Designing a minibinder against a Roseobacteraceae HNH nuclease domain-containing protein

The starting design was a three-helix minibinder of 67 residues, modelled against an HNH nuclease domain-containing protein from Roseobacteraceae. Nothing was measured: all structures and binding effects are computational predictions.

Target: MAQSNEYTTPRWARFKAAIIRRDMGVCQMCGAALVVGRKHHRSAVVDHIRPAVLRPDLFYDPENTRAICKRCHDTDCQRIERRHAGDAEAIARAKSRQHDIGVDGWPL

Starting binder: MESYEEKEERFFERLKKEFGAEDWEFVKDVFIDLMLQNEDMDEFVGEVISFDEFVEIVRERKKEEEQ

Modelled complex:
Amino acid sequence: MAQSNEYTTPRWARFKAAIIRRDMGVCQMCGAALVVGRKHHRSAVVDHIRPAVLRPDLFYDPENTRAICKRCHDTDCQRIERRHAGDAEAIARAKSRQHDIGVDGWPL
Amino acid sequence: MESYEEKEERFFERLKKEFGAEDWEFVKDVFIDLMLQNEDMDEFVGEVISFDEFVEIVRERKKEEEQ
């Protein structure tokens, strides 16, 4: 990414809105209803499954994003990213552990 | 005829002059909240409320968060 402040653009804002709507306003890690436009532990964050610093080519790839709440982001996601620092695929595998069908075959 | 993207760029330029970098994440999230309240997300938020009305909403929400 040539610009360091892509997160400040209206393109990013519209992308974040689209991801939140795609994900039905529900945290994709804990299932809680997301809050938007207020400071709240359930406030929506767009999580890059493979972090943007490791895969800048996937910055606007909707398949590399999930809407999650701030609490899940600041706790579980940051822990996952620290444990597998520098390894985008290990991070993605750890983040893809879900109870629903199809992706539960990726345990750590 | 100006696109939604061009209108949004101008609106964001004005907002960046009104609010500092410290507040920008919050300002952006208020914009997103109002965008999500529209049934048609292709509609530019500035067609629904004025710039001054948007700024007031941000400042009101900031006061609530600080108290």

The binder's first helix met the target around T8, P10 and R14. Its second lay along the target helix carrying A13, K16 and A17, and its C-terminal end reached the target loop from V36 to K39. Each mutant was built from, and compared with, the best design so far, the incumbent.

1. D40M changed a binder loop residue that had no stable contact with the target. Judged against the incumbent, it conferred no real change in predicted binding and was not kept. M40 made a backbone hydrogen bond with target R14, but binder L36 and N38 lost theirs with target R21, so gains and losses may have cancelled.

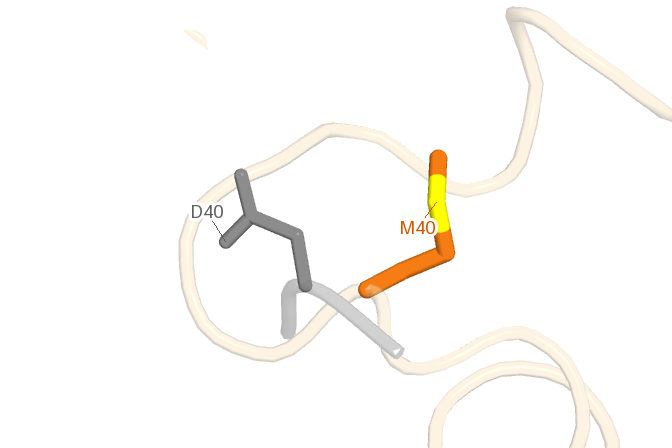
D40M, with the old binder laid onto the new pose, the old side chain gray and the new one orange; target residues, blue in these close-ups, are too distant to appear here. Throughout, dashed lines are the polar contacts of just the one model drawn; the discussion ignores those that don't recur across predictions.

2. F12S/E64Q altered both ends of the binder. F12, in the first helix, had covered target T8, T9, P10 and A13, while E64, in the tail, formed a salt bridge with target R38. Predicted binding was greatly diminished. The mutant could not be placed reliably, and losing either the aromatic ring or the charge might have been responsible.

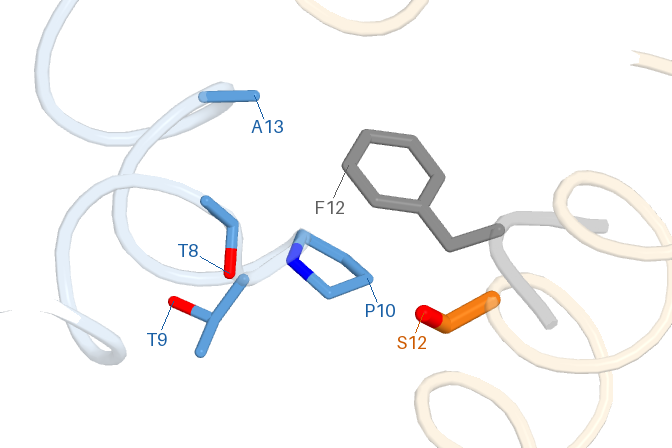
F12S beside target T8, T9, P10 and A13.

3. V30T put a hydroxyl in place of a methyl in the second helix, where valine rested against target G37. For this mutant, the interface was predicted to bind worse. T30 held no lasting contact, and binder R61 and E65 lost interactions along the same target loop. A nonpolar group here probably helped seat that loop.

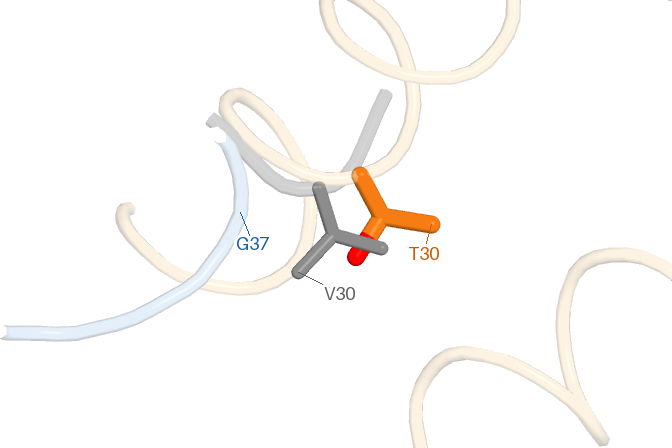
V30T next to target G37.

4. W24M replaced a second-helix tryptophan that leaned on target T8 and hydrogen-bonded to its backbone. Compared with the incumbent, it improved predicted binding and took over. M24 still touched T8, although the hydrogen bond went, as did one from binder K16 to T8. Binder K28 also now lay near the like-charged target K16. These contacts did not explain the gain; perhaps a flexible side chain fitted more easily.

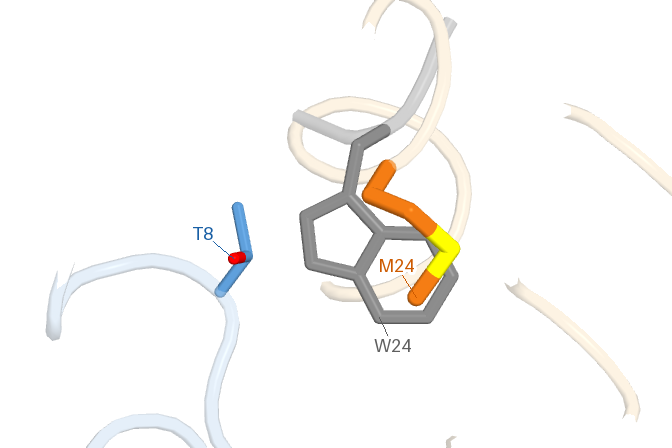
W24M against target T8.

5. M24S/I32F came next, both in the second helix. M24 had touched target T8, and I32 sat among target A13, K16, A17 and V36. Computed binding fell sharply, and no trustworthy pose emerged. Serine may have been too short to reach T8, or phenylalanine too bulky for a site so close to the target helix.

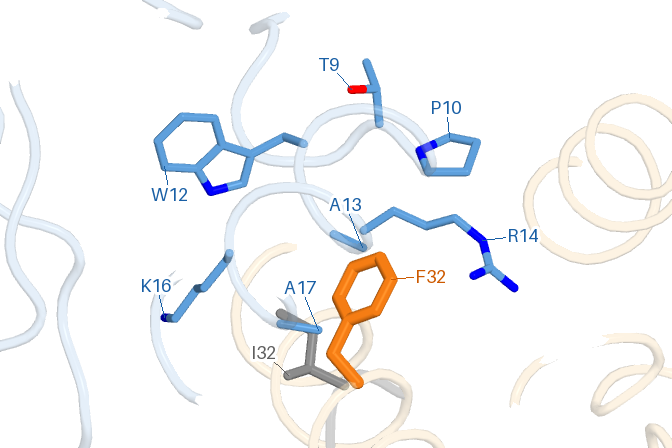
I32F, laid onto the earlier design's pose, with target T9, P10, W12, A13, R14, K16 and A17.

6. F12I/N38S changed the binder ring lying over target T8, T9 and P10, and a second-helix asparagine that made a backbone hydrogen bond with target R21. The interface was predicted to bind far worse. With no dependable pose, the swaps could not be disentangled, though isoleucine plausibly made a poor substitute for a broad, flat ring.

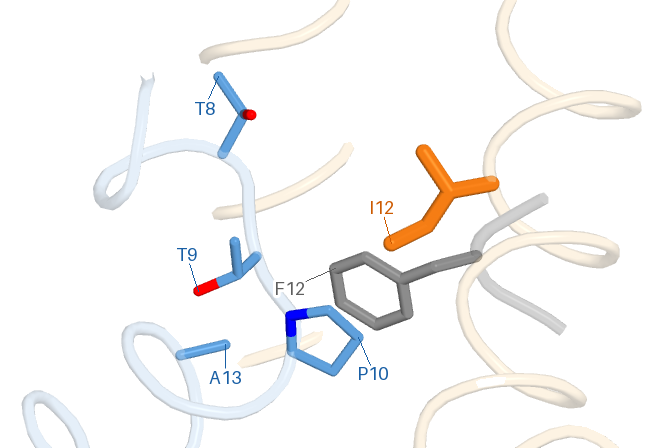
F12I with target T8, T9, P10 and A13.

7. K28T/D40M paired a second-helix swap with the earlier loop swap. Binder K28 had hydrogen-bonded to the backbone of target Y7 and touched Y7, W12 and A13, close to the positive K16; D40 had no stable partner. Against the incumbent, the pair improved predicted binding, and both were carried forward. T28 touched only A13, M40 made a backbone hydrogen bond with target R14, and binder M41 gained contact with target A18. Since D40M alone had been neutral on the starting design, relief of charge repulsion at position 28 seemed a likely contributor, though K28T was never tested alone.

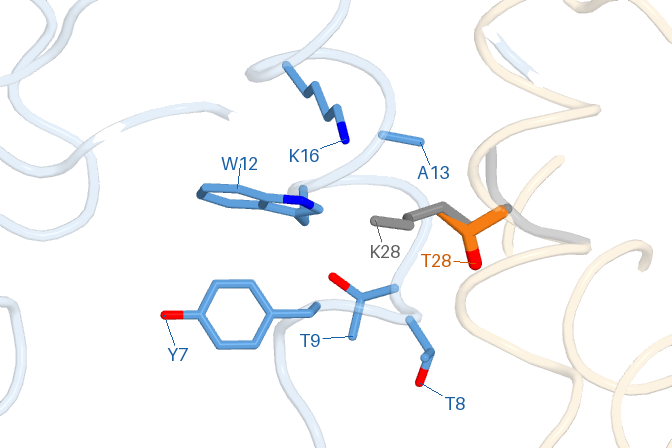
K28T among target Y7, T8, T9, W12, A13 and K16.

8. L36R introduced a charge late in the second helix, where leucine lay against target A17 and I20. Predicted binding was diminished. The arginine only grazed target I20 and V36, and binder M41 lost its contact with target A18. This nonpolar patch, flanked by the target's positive K16 and R21, probably suited a hydrocarbon side chain better.

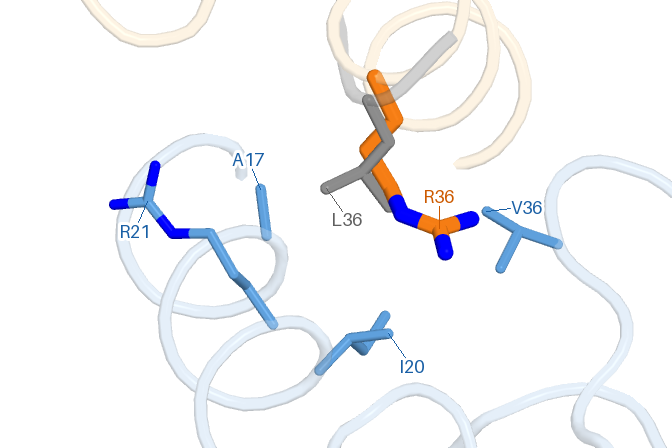
L36R near target A17, I20, R21 and V36.

9. T28N exchanged the binder threonine resting on target A13 for an amide. This mutant was predicted to bind worse. Yet N28 hydrogen-bonded to the backbone of target Y7 and T9, and touched T8 and A13. The contacts offered no clear explanation, although burying an amide can cost more in lost hydration than its new bonds repay.

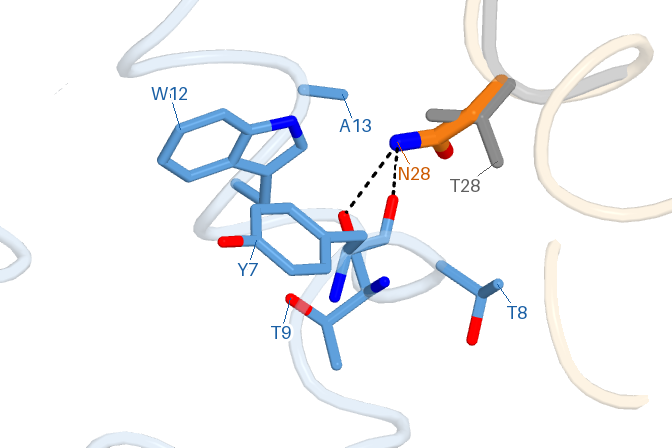
T28N with target Y7, T8, T9, W12 and A13.

10. E2L/E65R changed both termini of the binder. E2 had no persistent target contact, and E65 lay against target K39. Relative to the incumbent, the pair improved predicted binding and was adopted. L2 remained free and R65 only brushed K39, but binder K62 and E64 gained backbone hydrogen bonds with K39, and E66 settled against it. The tail may have found a better register, though neither swap was isolated.

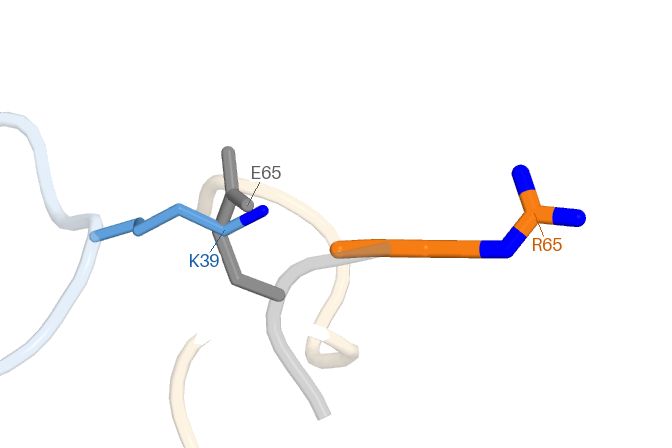
E65R beside target K39.

11. F12T, on its own, replaced the binder ring covering target T8, T9 and P10. Predicted binding dropped steeply. Threonine scarcely reached T8 and P10, and binder E8, M41 and E43 all lost interactions with target R14. The ring therefore seemed to hold neighbouring parts of the interface in place as well.

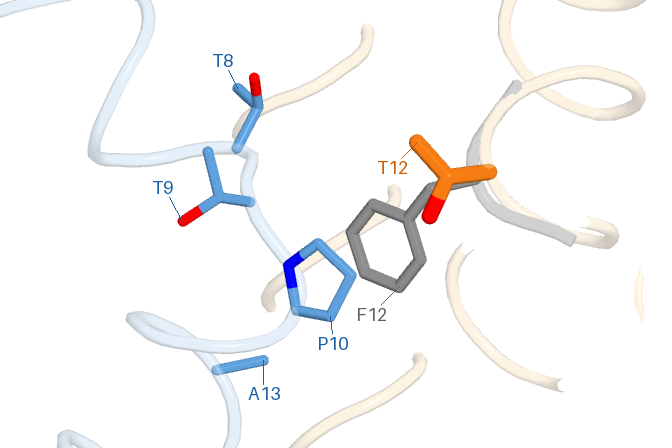
F12T facing target T8, T9, P10 and A13.

12. E9L replaced a first-helix glutamate that touched target P10. The interface was predicted to bind much as before, so the incumbent stayed. Leucine made the same contact, suggesting that either side chain supplied enough aliphatic surface and that the charge mattered little.

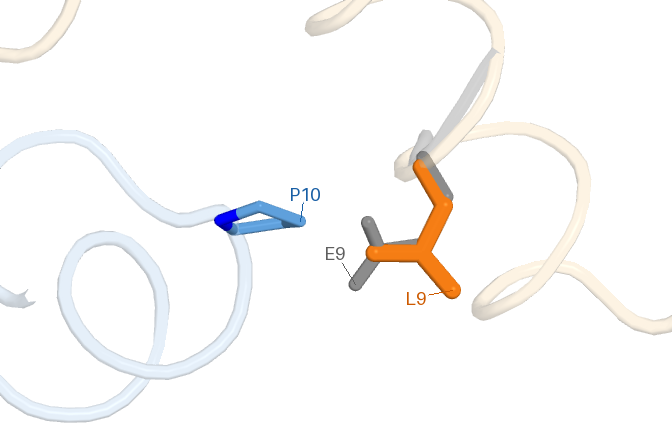
E9L against target P10.

13. I32L moved the branch point of the binder side chain nestled among target A13, K16, A17 and V36. It conferred no appreciable change in predicted binding and was not retained. Leucine kept the same partners, and binder L36 regained contact with target V36. The site apparently accepted either aliphatic shape.

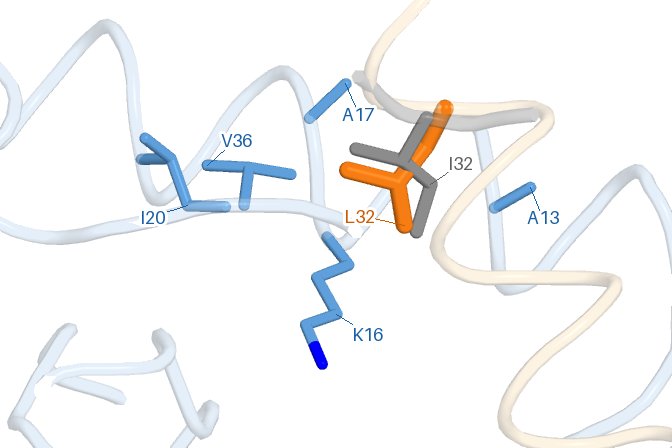
I32L among target A13, K16, A17, I20 and V36.

14. D33A/M41H altered the second helix and the following loop. Binder D33 had touched target V36; M41 lay over target A17 and A18 and made a backbone hydrogen bond with R14. Computed binding was essentially unaffected, and the incumbent stood. A33 still reached V36, while H41 kept the hydrogen bond but traded the alanines for R21. Binder L36 and M40 also picked up contacts with R21, perhaps in compensation.

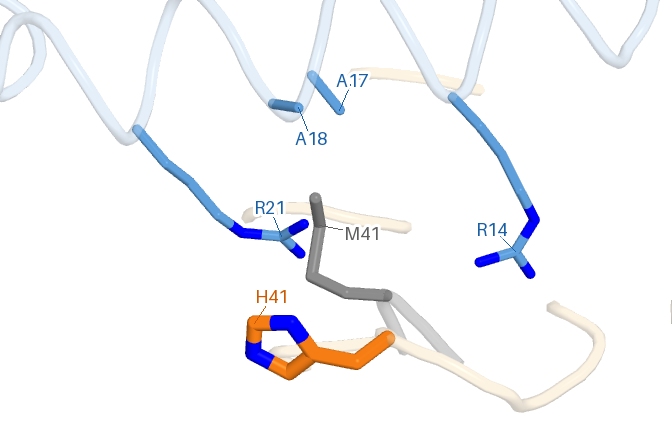
M41H with target R14, A17, A18 and R21.

15. F26M/R61D changed two binder residues facing the same target loop. F26, in the second helix, lay against R38 and K39; R61, in the third, hydrogen-bonded to the G37 backbone and ran alongside R38 despite their like charges. The mutant was predicted to bind far worse. M26 made no sustained contact, D61 hardly reached G37, and the salt bridge from binder E64 to target R38 disappeared. Shape and reach probably mattered more here than charge matching, though either swap could have caused the loss.

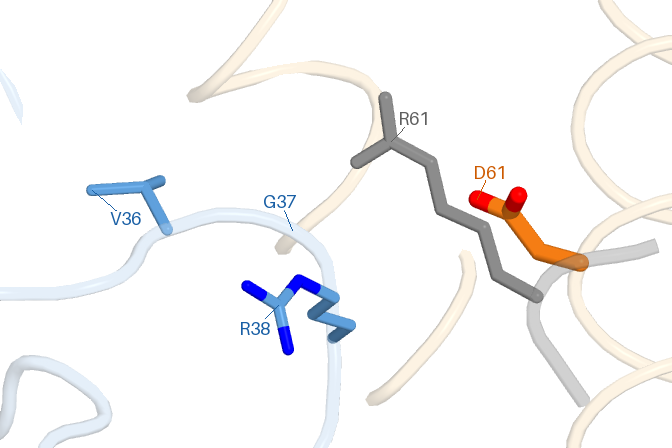
R61D near target V36, G37 and R38.

16. D33I/M40W made two binder positions more hydrophobic or bulkier. D33 had touched target V36, and M40 by now only skimmed target R14. Against the incumbent, the pair greatly diminished predicted binding. I33 kept the V36 contact and W40 made a backbone hydrogen bond with R14, but binder F26 and V30 came away from target G37 to K39. Added bulk at either site may have shifted the second helix.

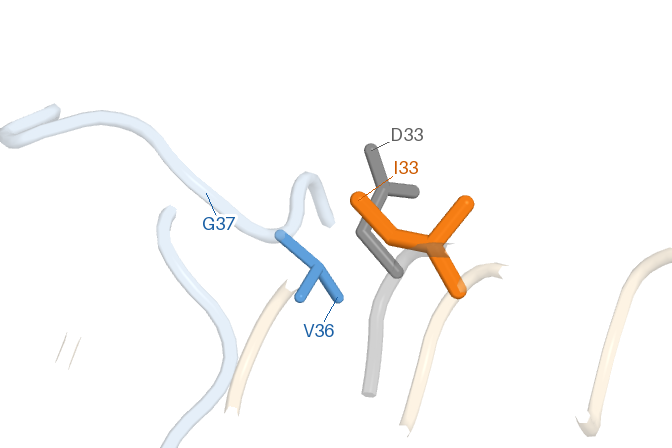
D33I beside target V36 and G37.

17. F12L put leucine in place of the binder ring over target T8, T9 and P10. Predicted binding was diminished, though less severely than with threonine. L12 retained only P10, while binder E8 and T28 lost their packing against target R14 and A13, respectively. Hydrophobicity seemingly did part of the job, but lacked the ring's breadth.

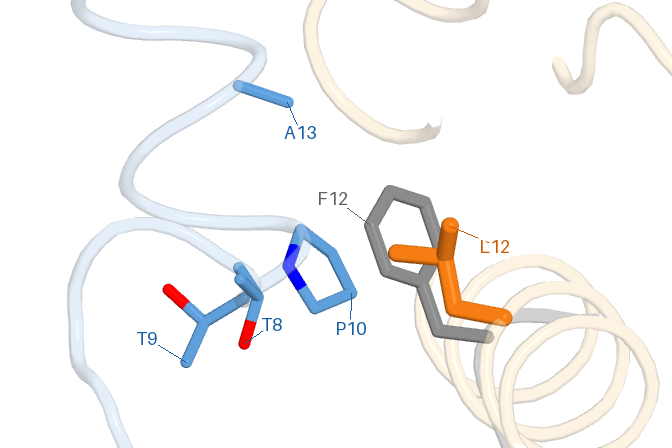
F12L with target T8, T9, P10 and A13.

The best design overall was that of mutant 10, carrying E2L/W24M/K28T/D40M/E65R. It was predicted to bind far better than the start, with a confidently modelled interface.

Final binder: MLSYEEKEERFFERLKKEFGAEDMEFVTDVFIDLMLQNEMMDEFVGEVISFDEFVEIVRERKKEREQ

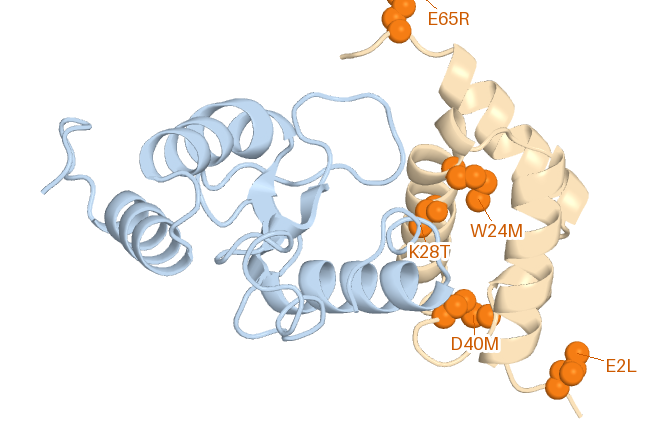
The final complex, with the target pale blue, the binder pale orange and side chains that differ from the start as orange spheres.

For this target, the predictions favored phenylalanine at binder position 12, spanning target T8 to P10; every mutant lacking it fared worse. Along the second helix they favored methionine over tryptophan at 24, a compact, neutral threonine at 28, and aliphatic side chains elsewhere: valine at 30, isoleucine or leucine at 32, and leucine at 36. They also favored keeping F26 and R61, tested only together, against the target's G37 to K39 loop, with the tail hydrogen-bonded alongside. Salt bridges from binder E8, D29 and E64 to target R14, K16 and R38 persisted in the final model, but were never tested singly.

Position 9 tolerated leucine, and 33 and 41 jointly tolerated alanine and histidine. The predictions argued against a polar group at 30, an amide at 28, a positive charge at 36 and, less certainly, extra bulk at 32, 33 or 40. Close nonpolar fit appeared to be a better guide than added hydrogen bonds.